# Side-chain changes in a nanobody designed against a BrnT family toxin

The target was a bacterial toxin of the BrnT family, and the sequence used may represent one domain of the protein. The site addressed by the nanobody (VHH) spanned strands, helices and connecting loops, with a mixture of hydrophobic and charged side chains.

Target sequence: MITYEWDRRKETSNIRKHGISFHEASTVFLDIFSMTFFDPDHSDVEDRFITLGNTTTGLLLFVAHTDRGDSNRIISAREATRNERNAYEKNRQKR

Starting nanobody sequence: EVQLVESGGGLVQPGGSLRLSCAASGFRSNFATLGWFRQAPGQEREFVAAIISRTGITDYSDSAEGRFTISRDNAKNTVYLQMNSLKPEDTGVYFCARQVMYRHLEIDYVWGQGTQVTVSS

The two are predicted to dock like this:
């Protein structure tokens, strides 16, 4: 079982800027069609990843996060761009 | 360098079982999607099963569902495909694959070399 963690101040800022709570963002990790890649631009201290996936309410998000072993730390979340949505849909069609 | 090494293929009679293994190395993400594809002679590779390493969430093709089970051992960085009730149409080369999304939003696969599965009388 995976748990989630985040900085409350970063979540408040993310809600203000993007309208996305980290609680909702965490549900993208239940999406069987989600796609994750390593983000080398932000991985100096710890490995950072990007996950593109749908929330349980059907919102496609771009979520930045790190792996803390037993937990997944959410750093930011925003709605996918048109190009990101197109990539997600192409991947889904291949299955 | 990402490497995927498959094993466990062989010759089996219809109705038999095989367990394929895929040992993975050289990747950084516990959130990787790993899977199995297969290719019969003269055909394109087709999806069989996938698993998200970190969450254990799985997906199966219609032909695999109910007969095949994908699983993982994260301590060994290994993914398995348990194949039961094998049929001659399951014959082909089975490839372990890691899904990779590049920053330019291209999706590709890193492939193993494949392991042959032959189901015949």
């Amino acid at each position: 079982m995976i748990t989630y963690e985040w900085d409350r101040r970063k979540e408040t800022s993310n809600i203000r800027k993007h309208g996305i709570s980290f609680h909702e963002a965490s549900t993208v990790f239940l999406d069987i069609f989600s796609m994750t890649f390593f983000d080398p631009d932000h991985s100096d201290v710890e490995d950072r990843f990007i996950t593109l996936g749908n929330t349980t309410t059907g919102l496609l998000l771009f979520v930045a996060h790190t792996d803390r072993g037993d937990s997944n730390r959410i750093i930011s979340a925003r709605e996918a761009t048109r190009n990101e949505r197109n990539a997600y849909e192409k991947n889904r069609q291949k299955r | 360098e990402v490497q995927l090494v498959e094993s466990g293929g062989g010759l089996v009679q219809p109705g038999g079982s095989l367990r394929l293994s895929c040992a993975a190395s050289g990747f950084r993400s516990n959130f990787a999607t790993l899977g199995w594809f297969r290719q019969a002679p003269g055909q394109e590779r087709e999806f069989v099963a996938a698993i998200i390493s970190r969450t254990g969430i799985t997906d199966y093709s219609d032909s695999a569902e109910g007969r095949f089970t994908i699983s993982r051992d994260n301590a060994k960085n290994t993914v398995y495909l348990q194949m039961n009730s094998l049929k001659p149409e399951d014959t082909g080369v089975y490839f372990c694959a890691r899904q990779v999304m590049y920053r330019h939003l291209e999706i590709d696969y890193v492939w193993g070399q494949g392991t042959q599965v032959t189901v015949s009388s």

Numbering is sequential along each chain and follows no antibody scheme. In the starting model, CDR1 lay against strand residues of the target, including T36, F38 and H65. CDR2 reached target I2, L30, I32, D67 and R95, while CDR3 covered target M35 and F37 and the helical stretch from N83 to N91.

All structures and outcomes here were computed, and none was measured in an experiment. Each trial was compared with the template, meaning the best design up to that point.

## 1. R54H

The CDR2 change R54H left predicted binding essentially unchanged, and the template was kept. The arginine had formed a salt bridge with target D67, hydrogen-bonded to the backbone of G69 and rested against I2. Histidine only grazed target I2, F29 and T36, while binder F31 exchanged its contact with target F29 for one with F49. The arginine's polar contacts apparently added little, perhaps because pairing exposed polar groups also means stripping water from them.

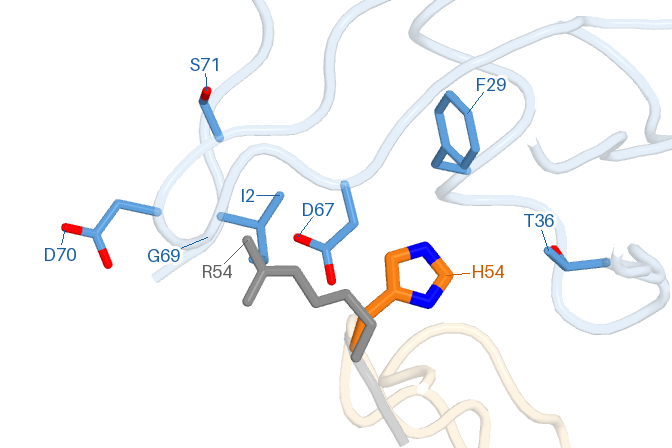
R54H near target I2, D67 and G69, with the old side chain in gray, the new one in orange and target residues in blue. Dashes in these pictures mark polar contacts in a single prediction; the description keeps to bonds found in a majority of the models.

## 2. D59Q

With D59Q in CDR2, predicted binding was greatly reduced. The aspartate had lain against target I32 and formed a salt bridge with R95. The variant could not be placed reliably, so its contacts were unknown. Glutamine can hydrogen-bond but has no charge, which suggests that an acid facing target R95 mattered.

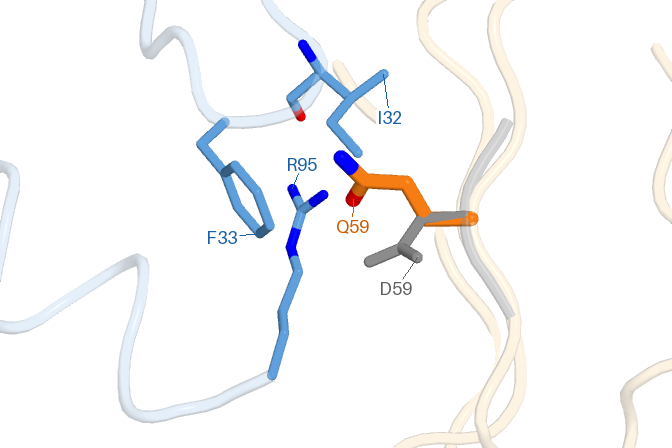
D59Q laid onto the template's pose, with target I32, F33 and R95.

## 3. A50D and R103W

Combining A50D in CDR2 with R103W in CDR3 gave a design that was far inferior by the score. Binder A50 had only brushed target R95, and binder R103 had formed a salt bridge with target D41. No dependable complex emerged. Tryptophan could not preserve that ion pair, and aspartate may have fitted poorly, but their effects could not be separated.

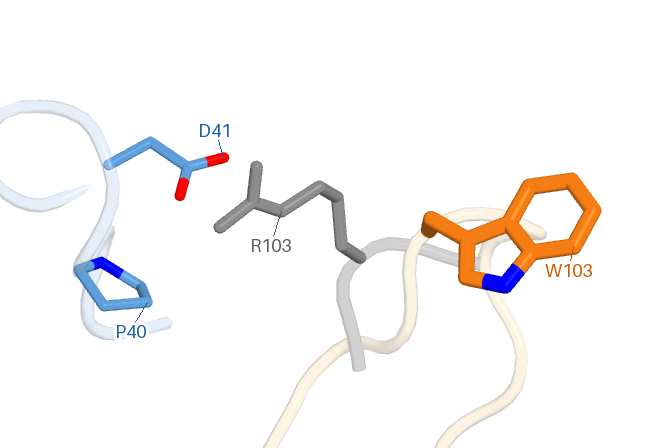
R103W with target P40 and D41.

## 4. F31Y and A50Y

Predicted binding was sharply reduced by F31Y in CDR1 together with A50Y in CDR2. Binder F31 had nestled among target I2, F29, T36, H65, D67 and N72, whereas A50 sat at the fringe of target R95. The variant's position was uncertain. An extra hydroxyl may not have suited the surroundings of position 31, or a large ring may not have fitted at position 50.

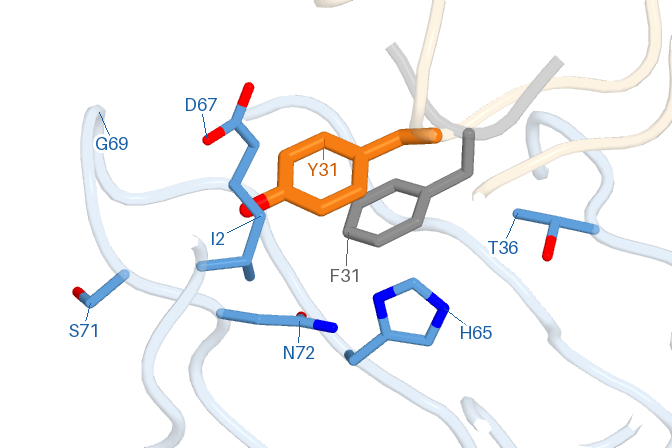
F31Y among target I2, T36, H65, D67 and N72.

## 5. Q99E

The CDR3 variant Q99E was inferior by the score. Glutamine had made glancing contact with target S34, M35, N91 and R95, and the glutamate variant had no trustworthy placement. The two side chains are almost the same shape, so the added charge or the loss of the amide's hydrogen-bond donor was the likely cause. Proximity to target R95 was not enough to make an acid useful.

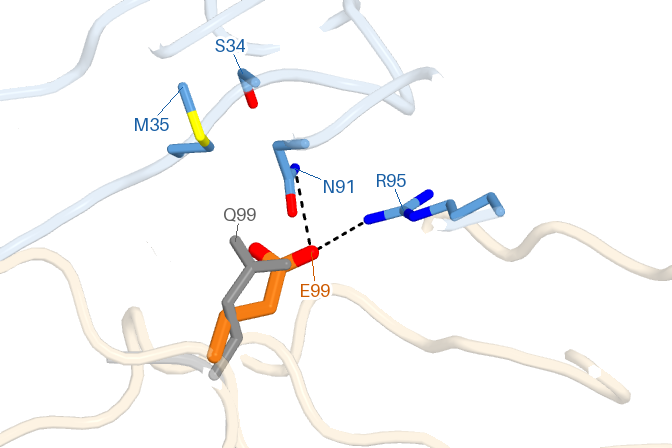
Q99E with target S34, M35, N91 and R95.

## 6. I107S

I107S in CDR3 improved predicted binding, and this design became the template. Isoleucine had made nonpolar contact with target M35, A87 and N91. Serine instead hydrogen-bonded to N91 and made a backbone hydrogen bond with target K94. Nearby, binder L105 gained target F37 and lost N83, and binder R103 lost its salt bridge with target D41. A small polar residue seemed to suit this helical edge better than a branched hydrophobic one.

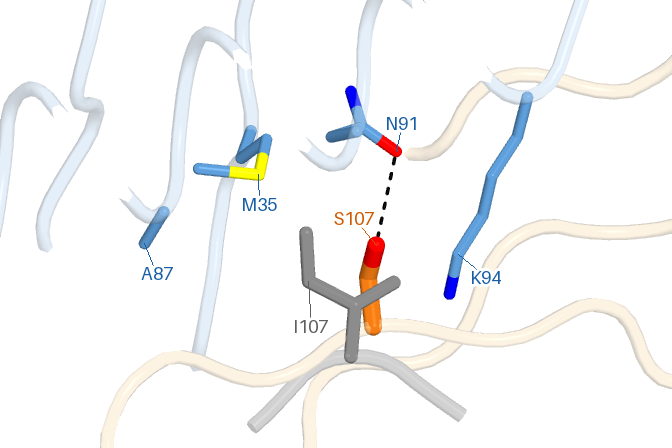
I107S beside target M35, A87, N91 and K94.

## 7. R54K and S107R

The pairing of R54K in CDR2 and S107R in CDR3 was far inferior to the template by the score. Binder R54 had engaged target I2, D67 and G69, and S107 had bonded to target N91 and K94. The new contacts could not be established. Because histidine had been tolerated at position 54, the long arginine at 107 was a plausible culprit, although neither change was tested alone.

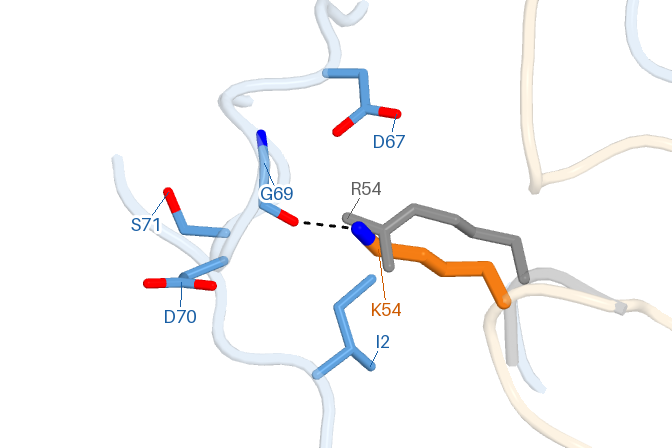
R54K near target I2, D67 and G69.

## 8. T55H

T55H in CDR2 reduced predicted binding by a wide margin. Threonine had been only just within reach of target I2 and F29, and the histidine variant found no well-defined position. A residue with little contact can still have little room, and the ring may have crowded the target or disturbed its own loop.

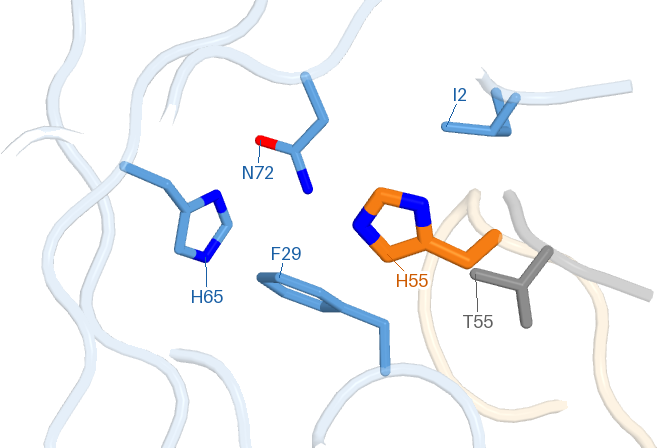
T55H with target I2, F29, H65 and N72.

## 9. I57F

Another CDR2 change, I57F, also left predicted binding much reduced. Isoleucine had sat against target L30 and I32, and the variant gave no reliable arrangement. Phenylalanine preserved the hydrophobic character, so its greater size or flat shape was probably the difficulty.

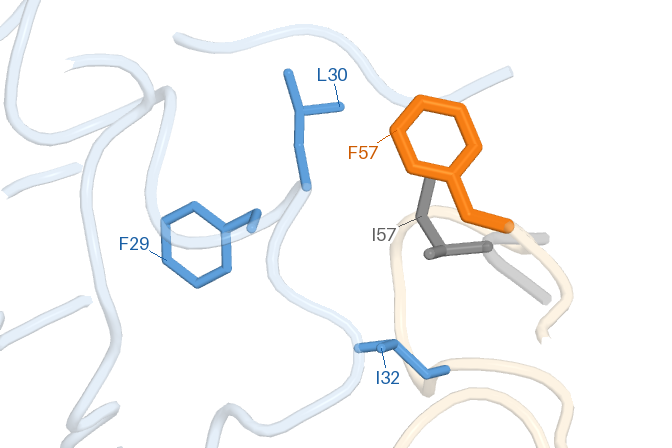
I57F laid onto the template's pose, with target F29, L30 and I32.

## 10. F31D

By the score, the CDR1 variant F31D was greatly inferior. The phenyl ring had touched target I2, F29, T36, H65, D67 and N72, while the aspartate variant could not be positioned with confidence. The change removed a broad nonpolar surface and would have put an acid near target D67, either of which could explain the loss.

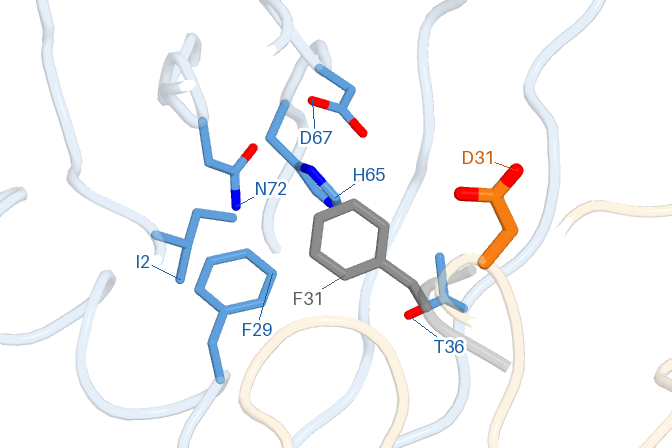
F31D laid onto the template's pose, among target I2, F29, T36, H65, D67 and N72.

## 11. T33R

T33R in CDR1 was superior by the score and was carried forward. Threonine had lightly touched target I32, S34 and R95. Arginine hydrogen-bonded to the backbone of I32 and leaned against F33. In addition, the binder's framework residue F37 met target R95, and binder Y60 gained a backbone hydrogen bond with it. These gains apparently outweighed the cost of bringing another positive charge close to R95.

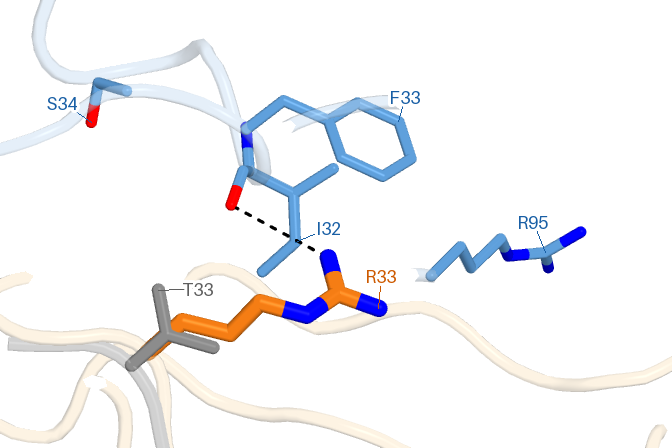
T33R with target I32, F33, S34 and R95.

## 12. N30G and A50E

Together, N30G in CDR1 and A50E in CDR2 improved predicted binding, and both entered the template. Position 30 had no steady target contact before or after. At position 50, an alanine that skimmed target I32 gave way to a glutamate that formed a salt bridge with R95. Binder D59 also gained packing against R95, while binder Y60 lost its backbone hydrogen bond to it.

The new ion pair was the most visible explanation, but glycine could have helped by altering the conformation of CDR1, so the credit belonged to the pair.

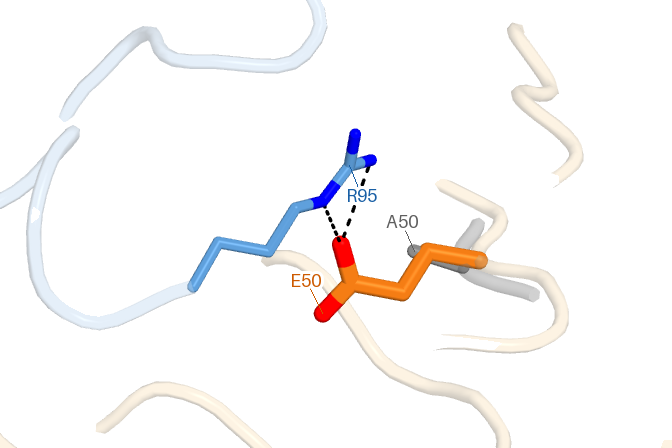
A50E with target R95.

## 13. Q99R

Predicted binding was strongly reduced by Q99R in CDR3. In the template, glutamine hydrogen-bonded to target N91. Arginine bonded to that residue's backbone but brought its charge close to target R95.

Elsewhere, binder R33 traded its packing against target I32 for hydrogen bonds to the backbones of I32 and S34, and binder R103 met target F37. Binder F31 lost contact with target D67, as did binder F37 with target R95. With R33 already nearby, a further large cation may have been more than the surroundings of R95 could accommodate.

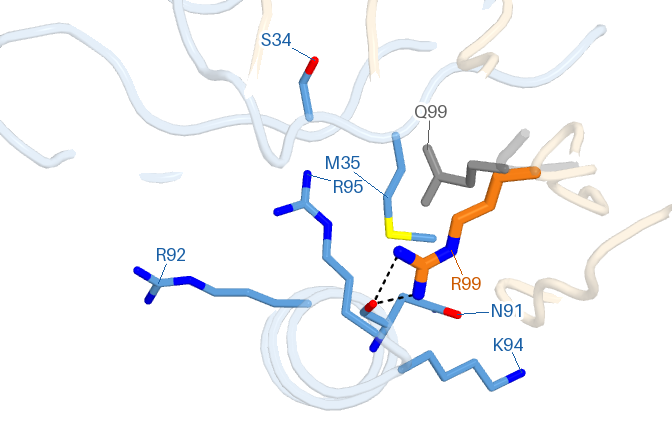
Q99R near target S34, M35, N91 and R95.

## 14. I57V

The CDR2 variant I57V was superior by the score and became the template. Valine touched target L30 and I32 just as isoleucine had, so the contacts did not explain the gain. Taken with the phenylalanine result, it suggested a preference for a compact hydrophobic side chain.

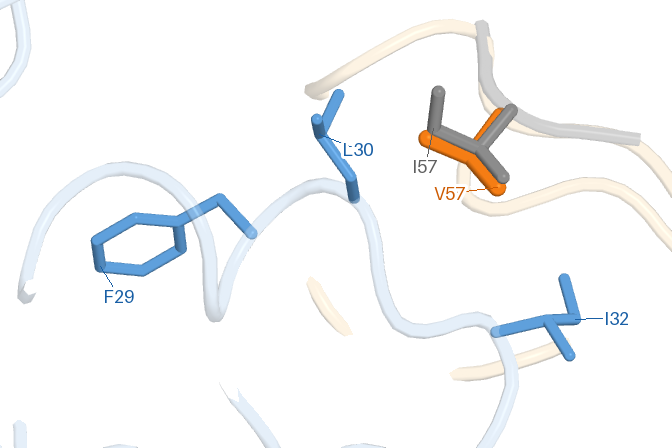
I57V beside target F29, L30 and I32.

## 15. T55K

T55K in CDR2 greatly reduced predicted binding. In this template the threonine rested against target I2, and with lysine the complex was too uncertain to interpret. Histidine and lysine differ considerably, but both are larger than threonine, which pointed to limited space or a need for threonine's particular shape.

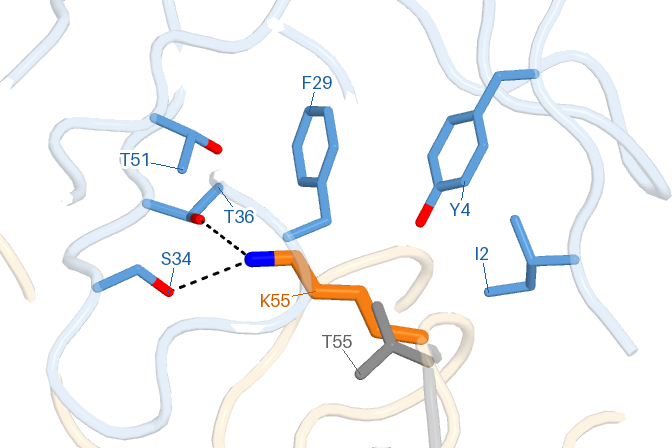
T55K with target I2, Y4, F29 and T36.

## 16. D59K

The charge reversal D59K in CDR2 was far inferior by the score. Aspartate had contacted target I32 and R95 and formed a salt bridge with the latter. No convincing placement was obtained for the variant, but lysine would be expected to repel R95. Since neutral glutamine had also fared badly, the missing negative charge was the simplest shared explanation.

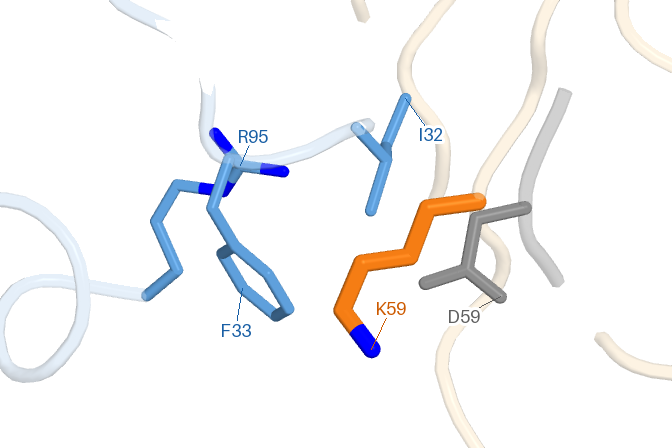
D59K with target I32, F33 and R95.

## 17. R54W

With R54W in CDR2, predicted binding was reduced. Tryptophan kept the contact with target I2 but lost the packing and salt bridge with D67 and the hydrogen bond to the backbone of G69. Histidine had given up the same polar bonds without penalty, though in an earlier template, so the bulk of the indole may have been the problem.

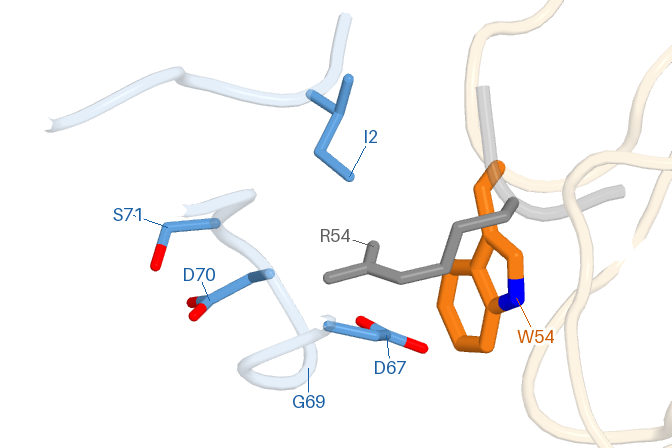
R54W near target I2, D67 and G69.

## 18. F31N and I52F

F31N in CDR1 combined with I52F in CDR2 was much inferior by the score. Binder F31 had lain among target I2, F29, T36, H65 and D67, and binder I52 against target I32. The variant's orientation was unresolved. Asparagine probably could not replace the ring's surface, and phenylalanine may have crowded I32, but their separate contributions were unknown.

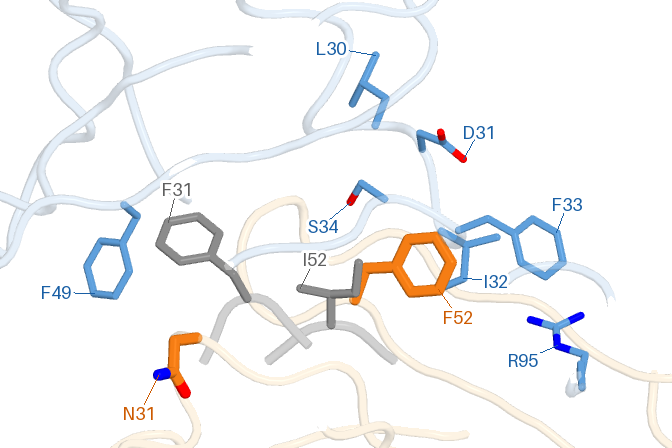
F31N and I52F laid onto the template's pose, with target L30, I32, S34, F49 and R95.

## The best design and what the target wants

The best design came from trial 14 and carried N30G, T33R, A50E, I57V and I107S. Its predicted binding was greatly improved over the start, and its interface was modelled with confidence.

Final nanobody sequence: EVQLVESGGGLVQPGGSLRLSCAASGFRSGFARLGWFRQAPGQEREFVAEIISRTGVTDYSDSAEGRFTISRDNAKNTVYLQMNSLKPEDTGVYFCARQVMYRHLESDYVWGQGTQVTVSS

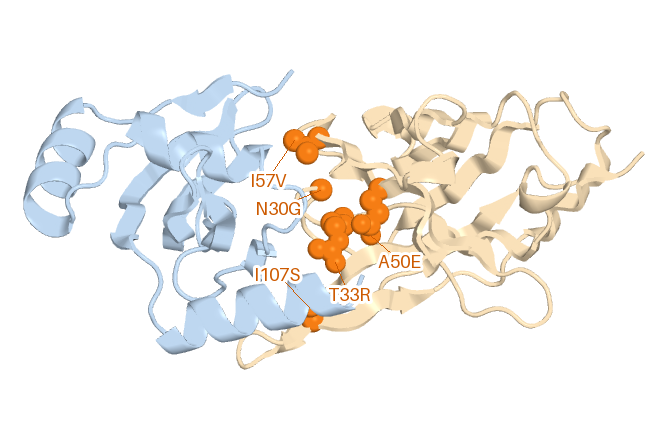
The whole final complex, with the target in pale blue, the binder in pale orange and side chains that differ from the start as orange spheres.

The predictions favored well-fitted hydrophobic contacts: phenylalanine at binder position 31 against the target patch around F29, T36 and H65, and a compact valine at 57 against L30 and I32, supported by binder I52. Around target R95 they favored acids, most clearly binder D59, along with E50 as introduced with G30. The binder's framework residues F37 and F47 also flanked R95, and arginine at 33, reaching the target's I32 loop, was beneficial despite its charge.

At target N91, the predictions preferred neutral hydrogen-bonding residues, namely binder Q99 and S107. Binder R28, S29, M101 and L105 extended the modelled interface but were never varied. Position 54 accepted arginine or histidine.

The single changes to avoid, by these predictions, were removing the acid at 59, placing an acid at 31, adding either charge at 99, and introducing bulkier side chains at 54, 55 or 57.